# Editing a minibinder against a Parnassius mnemosyne protein

The target was the ubiquitin-like protease family profile domain-containing protein from Parnassius mnemosyne.

Target sequence: MDTLDVQQHLKKIHPSLENNVYAANRLPMYTHVPTYIICNLDTDDKPGSHWVALYIDTNDVGQYFDSYGLSPVRYHLEFLKRNCKRWNWNVDRIQNEWTSVCGEYCLMYLLYKFQGCSIHSFTSIFTRNTLYNDILVDEMFRSYFIDNK

Starting binder: MSEEEYFRAVFLFFFLLRSLAHNADASYDDDDDDDDDDDERERFRVEFIRRVARILMRAFKGLVEERRRQQ

Here is the predicted structure of the unmutated complex.
């Protein structure tokens, strides 16, 4: 899933979100809240490796979503420090190794978040069976963002 | 639809997705057999996950779209 695909899908969540896709080094210095962002782990001089999601509520509390369950570092950590009073992230890996559905997880997370639900409520949908998690998220994503009724 | 009814419906759809995933994971442990039927059971389980998730997500999408028309 490339940057243009992510933009088109974010627009389907809400038109105001369309441009909220960044390379790691392109995260804004400051942002208005609430904010919903999909960000690559890589800088814009690379083809891209992995998508993560960032959310900041109206109380300046951040949530960092990574389907691999890794904590924010480097650019993403500095963004959170700059814009948030505090933040948390999902600590459990839900995506299987060697699969390419990280964008789907991020978009489903932000869709769920846009409905007012917590990061923990979202991640609790998934189990330790990461193969089934990937199948589930693929179908959720296709049914909402790709398939017509 | 009131805001409270909407949030309750959203919660229900995601609760049902959670139930689907956890029931599929629990039934995975029952596939202890050594025979060729294990591949067919796995295929049916995957298809069940996809079919139920599709139904739930289509209903959820309809709910979201209806709320947008009211705004």
């Amino acid at each position: 899933m490339d940057t243009l695909d992510v933009q088109q899908h974010l627009k389907k969540i809400h038109p105001s979100l369309e441009n909220n896709v960044y390379a790691a080094n392109r995260l804004p210095m400051y942002t208005h809240v609430p904010t919903y962002i999909i960000c690559n782990l890589d800088t814009d001089d690379k083809p891209g490796s992995h998508w993560v999601a960032l959310y900041i509520d109206t109380n300046d509390v951040g949530q960092y979503f990574d389907s691999y369950g890794l904590s924010p570092v480097r650019y993403h950590l500095e963004f959170l420090k700059r814009n948030c009073k505090r933040w948390n992230w999902n600590v459990d890996r839900i995506q299987n190794e060697w699969t390419s559905v990280c964008g789907e997880y991020c978009l489903m997370y932000l869709l769920y978040k846009f409905q007012g639900c917590s990061i923990h409520s979202f991640t609790s949908i998934f189990t330790r069976n990461t193969l089934y998690n990937d199948i589930l998220v693929d179908e959720m994503f296709r049914s909402y963002f790709i398939d017509n009724k | 639809m009131s805001e409270e009814e909407y949030f309750r419906a959203v919660f229900l759809f995601f609760f049902l997705l959670r139930s689907l995933a956890h029931n599929a994971d629990a039934s995975y442990d029952d596939d202890d057999d050594d025979d060729d039927d294990d591949d067919e059971r796995e295929r049916f389980r995957v298809e069940f996950i996809r079919r139920v998730a599709r139904i739930l997500m289509r209903a959820f999408k309809g709910l979201v779209e209806e709320r947008r028309r009211q705004q």

All structures and binding changes here were computational predictions, not measurements.

## 1. R50F/F60L

Binder Arg50 formed salt bridges with target Asp138 and Glu139, while Phe60 lay against target Leu111, Gln115 and Tyr144. The candidate's predicted grip was far looser than the starting design's. No reliable bound arrangement emerged. Lost charge pairing, a smaller side chain at 60, or both could have been responsible.

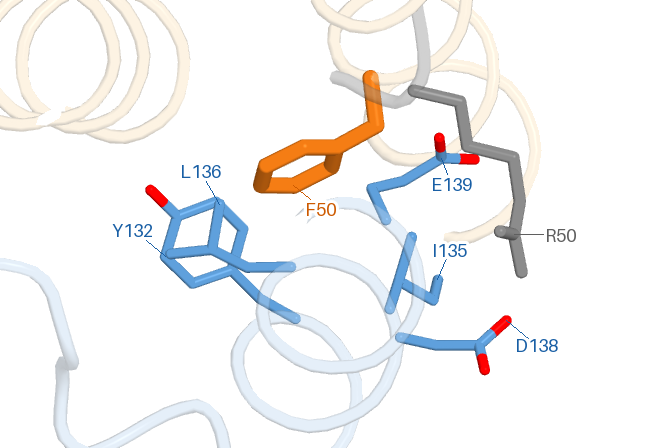
R50F near target Ile135, Asp138 and Glu139, with the old side chain gray, the new one orange and target residues blue. In every panel, a dashed line is a polar contact in that particular model; the description keeps to bonds found in a majority of the models.

## 2. D25A

Binder Asp25, in the first helix, rested against target Thr127. Introducing D25A improved predicted binding, and this candidate became the working design. Alanine kept the same contact, so the site probably suited a small, uncharged group.

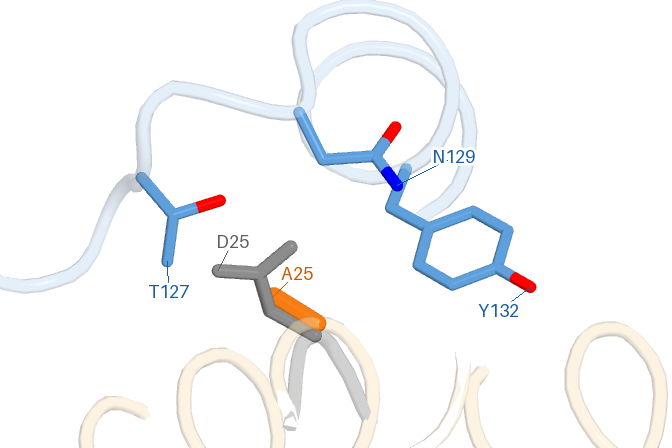
D25A near target Thr127, Asn129 and Tyr132.

## 3. F7R/M57N

Binder Phe7 only grazed target Gln115, whereas Met57 nestled among target Met108, Met140, Ser143 and Tyr144. On this prediction, F7R/M57N made binding much weaker. Arg7 found no lasting partner, and Asn57 retained only Met140. A short, polar amide plausibly underfilled this largely hydrophobic site, although neither edit was tested alone.

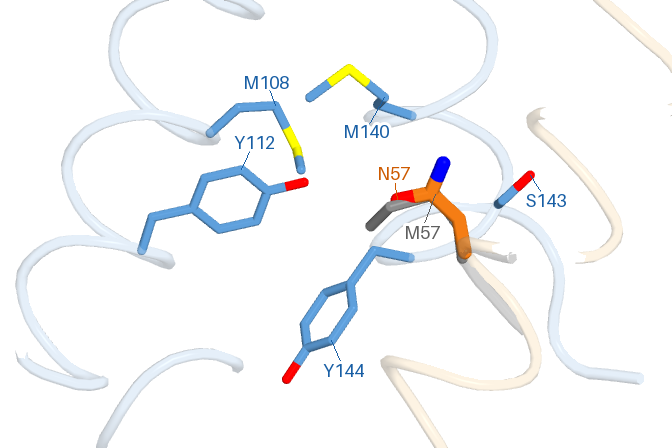
M57N near target Met108, Met140, Ser143 and Tyr144.

## 4. F14K/F60Y

Binder Phe14 covered target Tyr112, Ser121 and Ile125, and Phe60 met target Leu111, Gln115 and Tyr144. The predicted verdict was much worse binding. The model could not place the binder with confidence. Both edits put polar groups into mostly nonpolar contacts, where shedding water may have been costly.

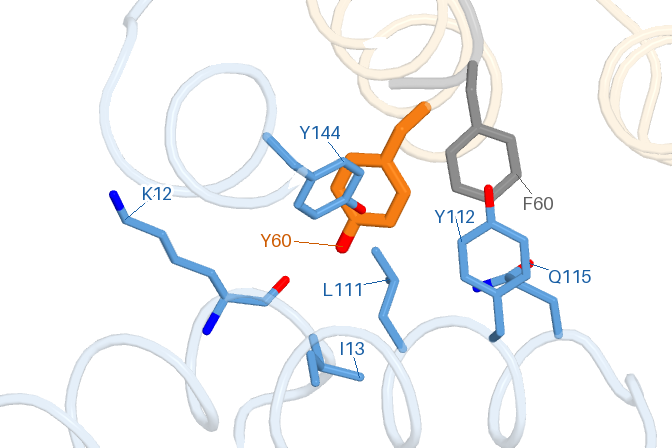
F60Y, overlaid on the earlier pose, near target Leu111, Tyr112, Gln115 and Tyr144.

## 5. A21N/K61E

Binder Ala21 brushed target Ile125, Thr127 and Leu136. Binder Lys61 lay against target Tyr144 and hydrogen-bonded to the backbone there and at Asp147. This candidate was predicted to bind far worse than the working design. The binder shifted, Asn21 made no persistent contact, and Glu61 kept only the Tyr144 packing. Glutamate could not donate lysine's hydrogen bonds, one possible cause.

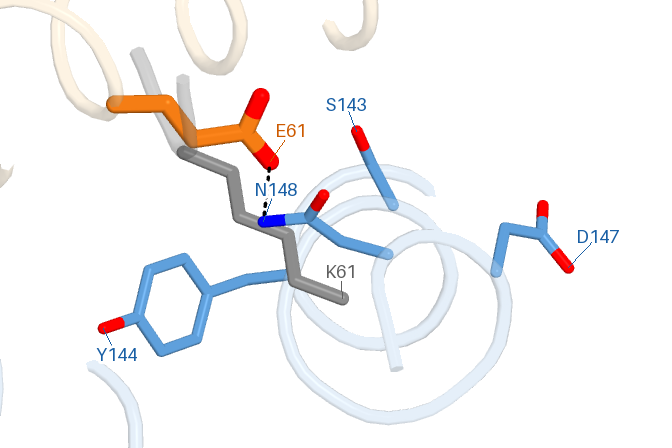
K61E near target Ser143, Tyr144 and Asp147.

## 6. A53S/F60Q

Binder Ala53 touched target Glu139, and Phe60 sat in the patch around target Leu111 and Tyr144. Once A53S/F60Q was introduced, the design became a much weaker binder in the model. Its placement was too uncertain to assign contacts. Losing the aromatic ring was a plausible cause, but serine, which favors helices less than alanine, might have contributed.

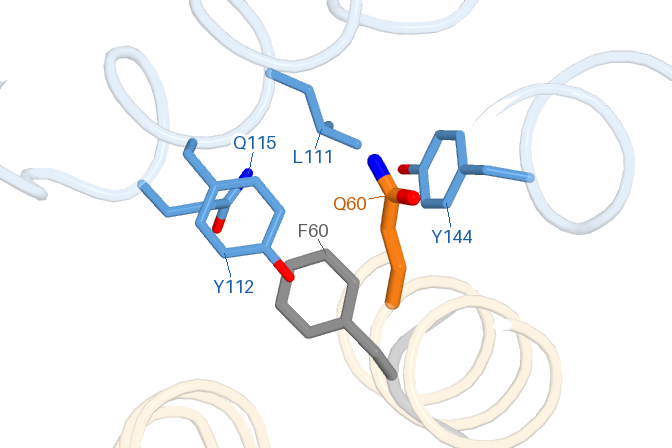
F60Q, overlaid on the earlier pose, near target Leu111, Gln115 and Tyr144.

## 7. L17Y

Binder Leu17 packed against target Met140. The candidate's predicted hold was far looser than before. Tyr17 reached target Ile125, Phe126, Thr127, Tyr132 and Leu136 and hydrogen-bonded to Tyr132 and Asn133. However, the binder moved, and its Phe14 left target Tyr112 and Ile125. The larger ring apparently gained local contacts at the expense of the overall fit.

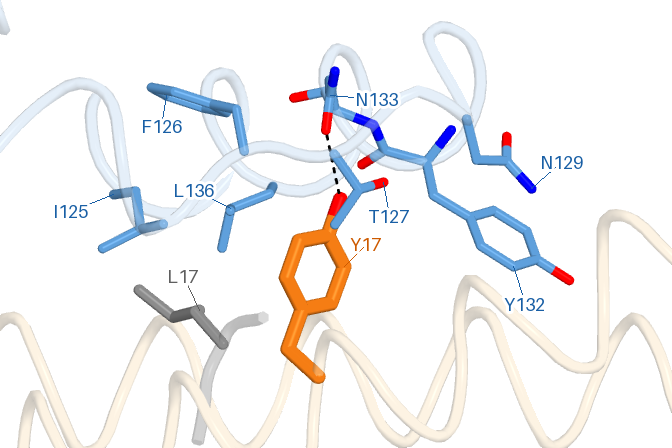
L17Y, with the old binder overlaid on the new pose, near target Ile125, Phe126, Tyr132 and Asn133.

## 8. A25Q/F60L

Binder Ala25 touched target Thr127, while Phe60 met target Leu111, Gln115 and Tyr144. Introducing A25Q/F60L brought a steep decline in predicted binding. The binder repositioned, Gln25 had no stable partner, and Leu60 kept Leu111 and Tyr144 but lost Gln115. Either size change could have disturbed the fit.

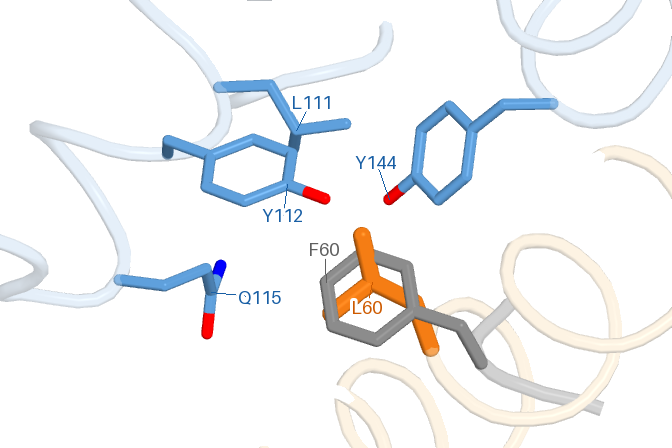
F60L near target Leu111, Gln115 and Tyr144.

## 9. R45E

Binder Arg45, in the second helix, lay against target Tyr132 and hydrogen-bonded to it. On this prediction, R45E weakened binding greatly. Glu45 kept both interactions, so local contacts did not explain the result. Elsewhere, binder Leu17 lost target Met140, among other changes. Reversing a charge in an already acid-rich binder may have been unfavorable.

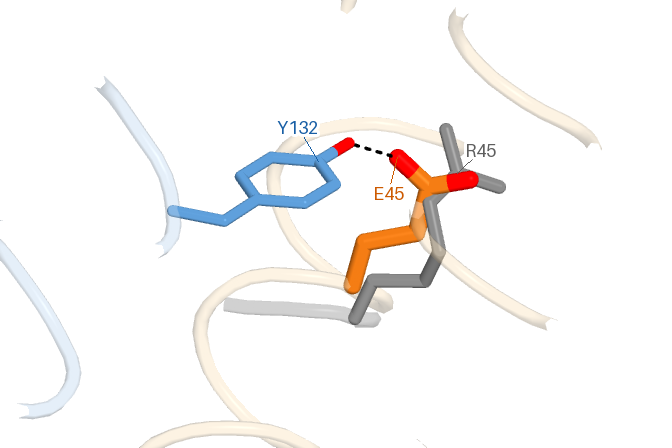
R45E beside target Tyr132.

## 10. R18Q

Binder Arg18 rested on target Ser124 and Ile125. The computed verdict for R18Q was sharply worsened binding. Gln18 touched the same residues, while distant binder Arg68 lost its hydrogen bond to the target Ile13 backbone. These contacts offered no clear explanation, though arginine's length or charge may have mattered.

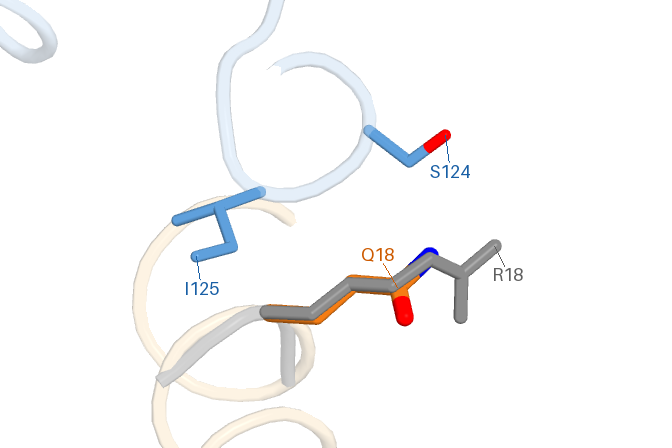
R18Q beside target Ser124 and Ile125.

## 11. A25M

Binder Ala25 contacted Thr127 in a target loop. The A25M candidate was predicted to be a worse binder than the working design. Met25 kept Thr127 and also reached target Arg128 and Asn129. With aspartate also inferior to alanine, this position seemed to favor small size over additional contact.

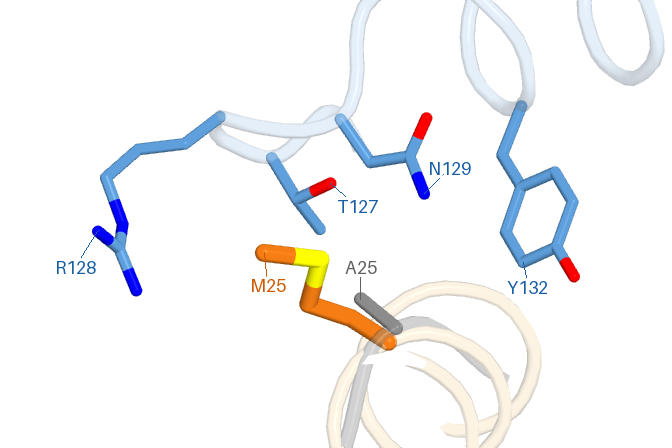
A25M near target Thr127, Arg128 and Asn129.

## 12. L17P

Binder Leu17 met target Met140 from within the first helix. With L17P introduced, the design became a far weaker binder in the prediction. Pro17 held no consistent contact, and the binder shifted. Proline lacks a backbone NH and probably distorted the helix while also removing leucine's packing.

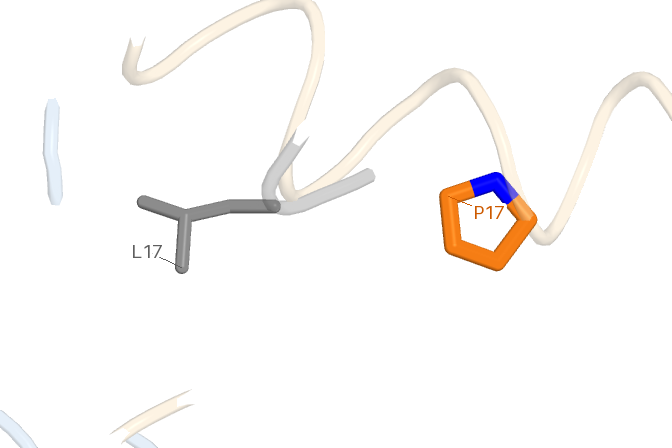
L17P, with the old binder overlaid on the new pose and no target residue close enough to draw.

## 13. Y6F/Y28A

Binder Tyr6 hydrogen-bonded to target Gln115, and Tyr28 leaned on target Tyr132. The candidate's predicted grip was about as tight as before, so neither edit was kept. Phe6 packed against Gln115, and Ala28 still touched Tyr132. Neither the hydroxyl at 6 nor the ring at 28 appeared essential, unless their effects cancelled.

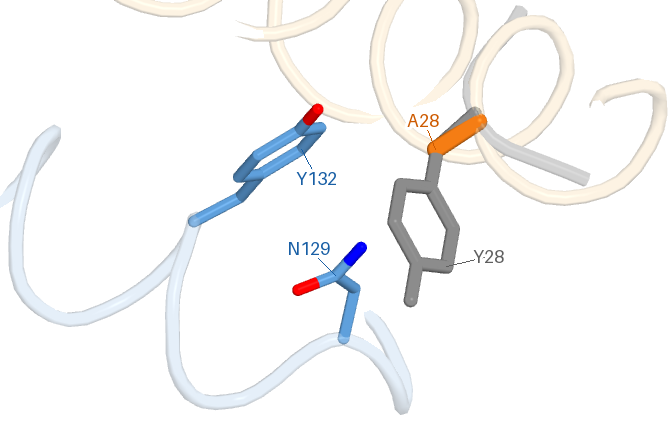
Y28A near target Asn129 and Tyr132.

## 14. R50K/R58K

Binder Arg50 paired with target Asp138 and Glu139, and Arg58 with target Asp147. Introducing R50K/R58K produced a large drop in predicted binding. Lys50 still touched target Ile135 and Glu139, but all three salt bridges vanished, and Lys58 had no regular partner. Charge alone seemed insufficient: arginine's reach and broad guanidinium group probably mattered at one or both sites.

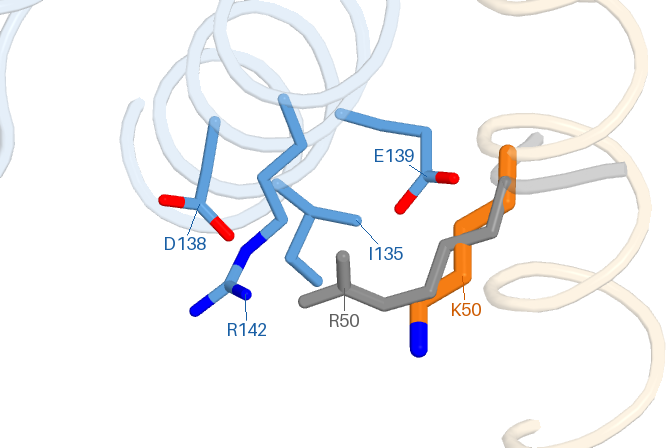
R50K near target Ile135, Asp138, Glu139 and Arg142.

## 15. M57H

Binder Met57 sat among target Met108, Met140, Ser143 and Tyr144. On this prediction, M57H made binding far weaker. No trustworthy complex emerged. This single edit supported the inference that the site preferred a flexible, nonpolar chain to polar groups such as histidine or asparagine.

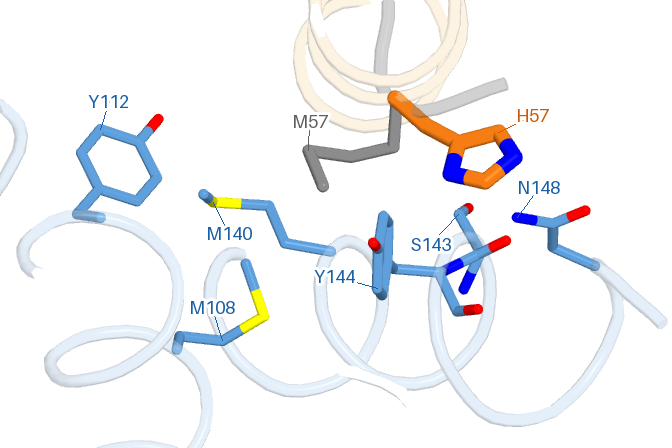
M57H near target Met108, Met140, Ser143 and Tyr144.

## 16. A24G

Binder Ala24 set its methyl group against target Tyr132. The modelled verdict for A24G was much poorer binding. Gly24 lost that contact, and the binder moved, separating its Phe14 from target Tyr112 and its Leu17 from target Met140. Glycine likely cost both packing and helix stability.

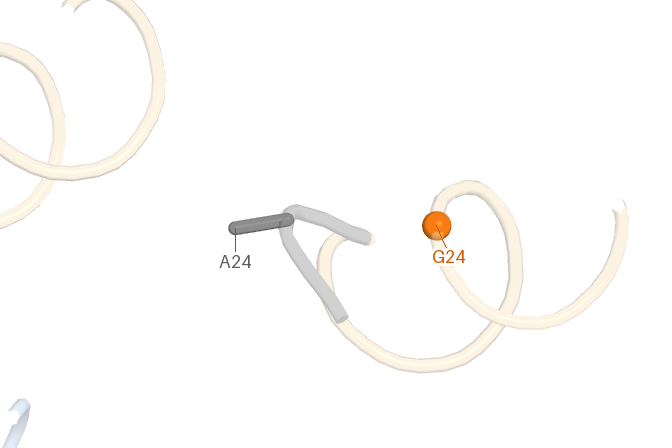
A24G, with the old binder overlaid on the new pose and no target residue close enough to draw.

## 17. Y6F/F13H

Binder Tyr6 hydrogen-bonded to target Gln115, while Phe13 had no lasting target contact. This candidate was predicted to bind better than the working design and replaced it. Phe6 packed against Gln115, and His13 both packed against and hydrogen-bonded to target Tyr112. Binder Phe14, Leu17 and Phe60 also gained contacts. Histidine's polar ring offered a plausible explanation, but F13H was never tested alone.

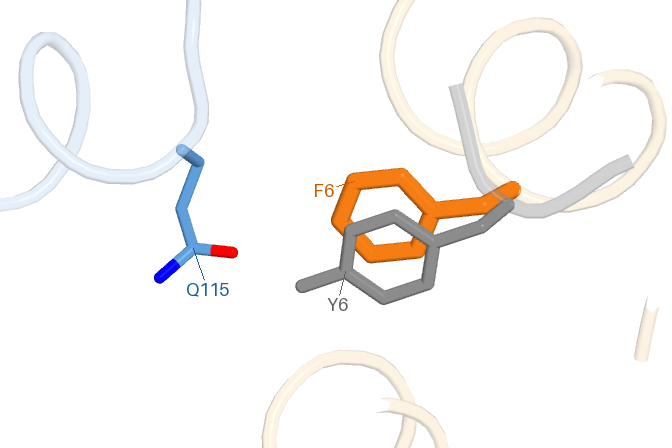
Y6F beside target Gln115.

## What the predictions favored

The best design overall carried Y6F, F13H and D25A.

Final binder: MSEEEFFRAVFLHFFLLRSLAHNAAASYDDDDDDDDDDDERERFRVEFIRRVARILMRAFKGLVEERRRQQ

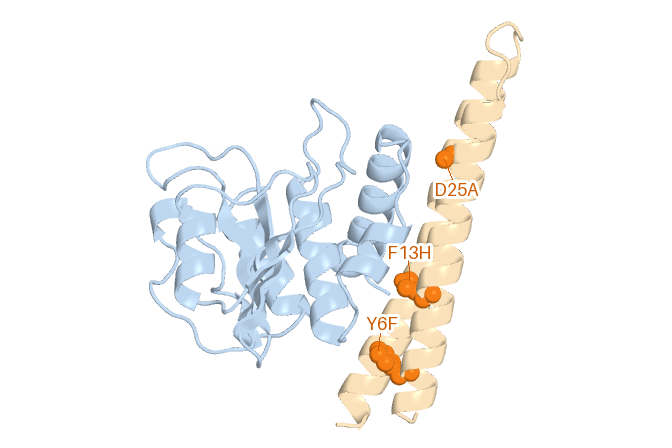
The final complex, with the target pale blue, the binder pale orange and side chains changed from the start as orange spheres.

The predictions favored a hydrophobic center, with binder Leu17 against target Ile125 and Met140, and Met57 among target Met108, Met140 and Tyr144. Binder Phe14 and Phe60 flanked target Tyr112, although the evidence for keeping them came only from paired edits.

Near target Tyr132 and Thr127, alanine was preferred at binder positions 24 and 25. Arginine was favored at 18 and 45, for unclear reasons. Paired edits also supported binder Arg50 and Arg58 opposite target Asp138, Glu139 and Asp147, Lys61 as a donor to the target backbone, and Phe6 together with His13 beside target Gln115 and Tyr112.

The changes to avoid, on these predictions, were polar groups in the hydrophobic center, extra bulk at 17 or 25, proline or glycine at helical contacts, and loss of the interface arginines. More contacts at one residue did not guarantee stronger predicted binding.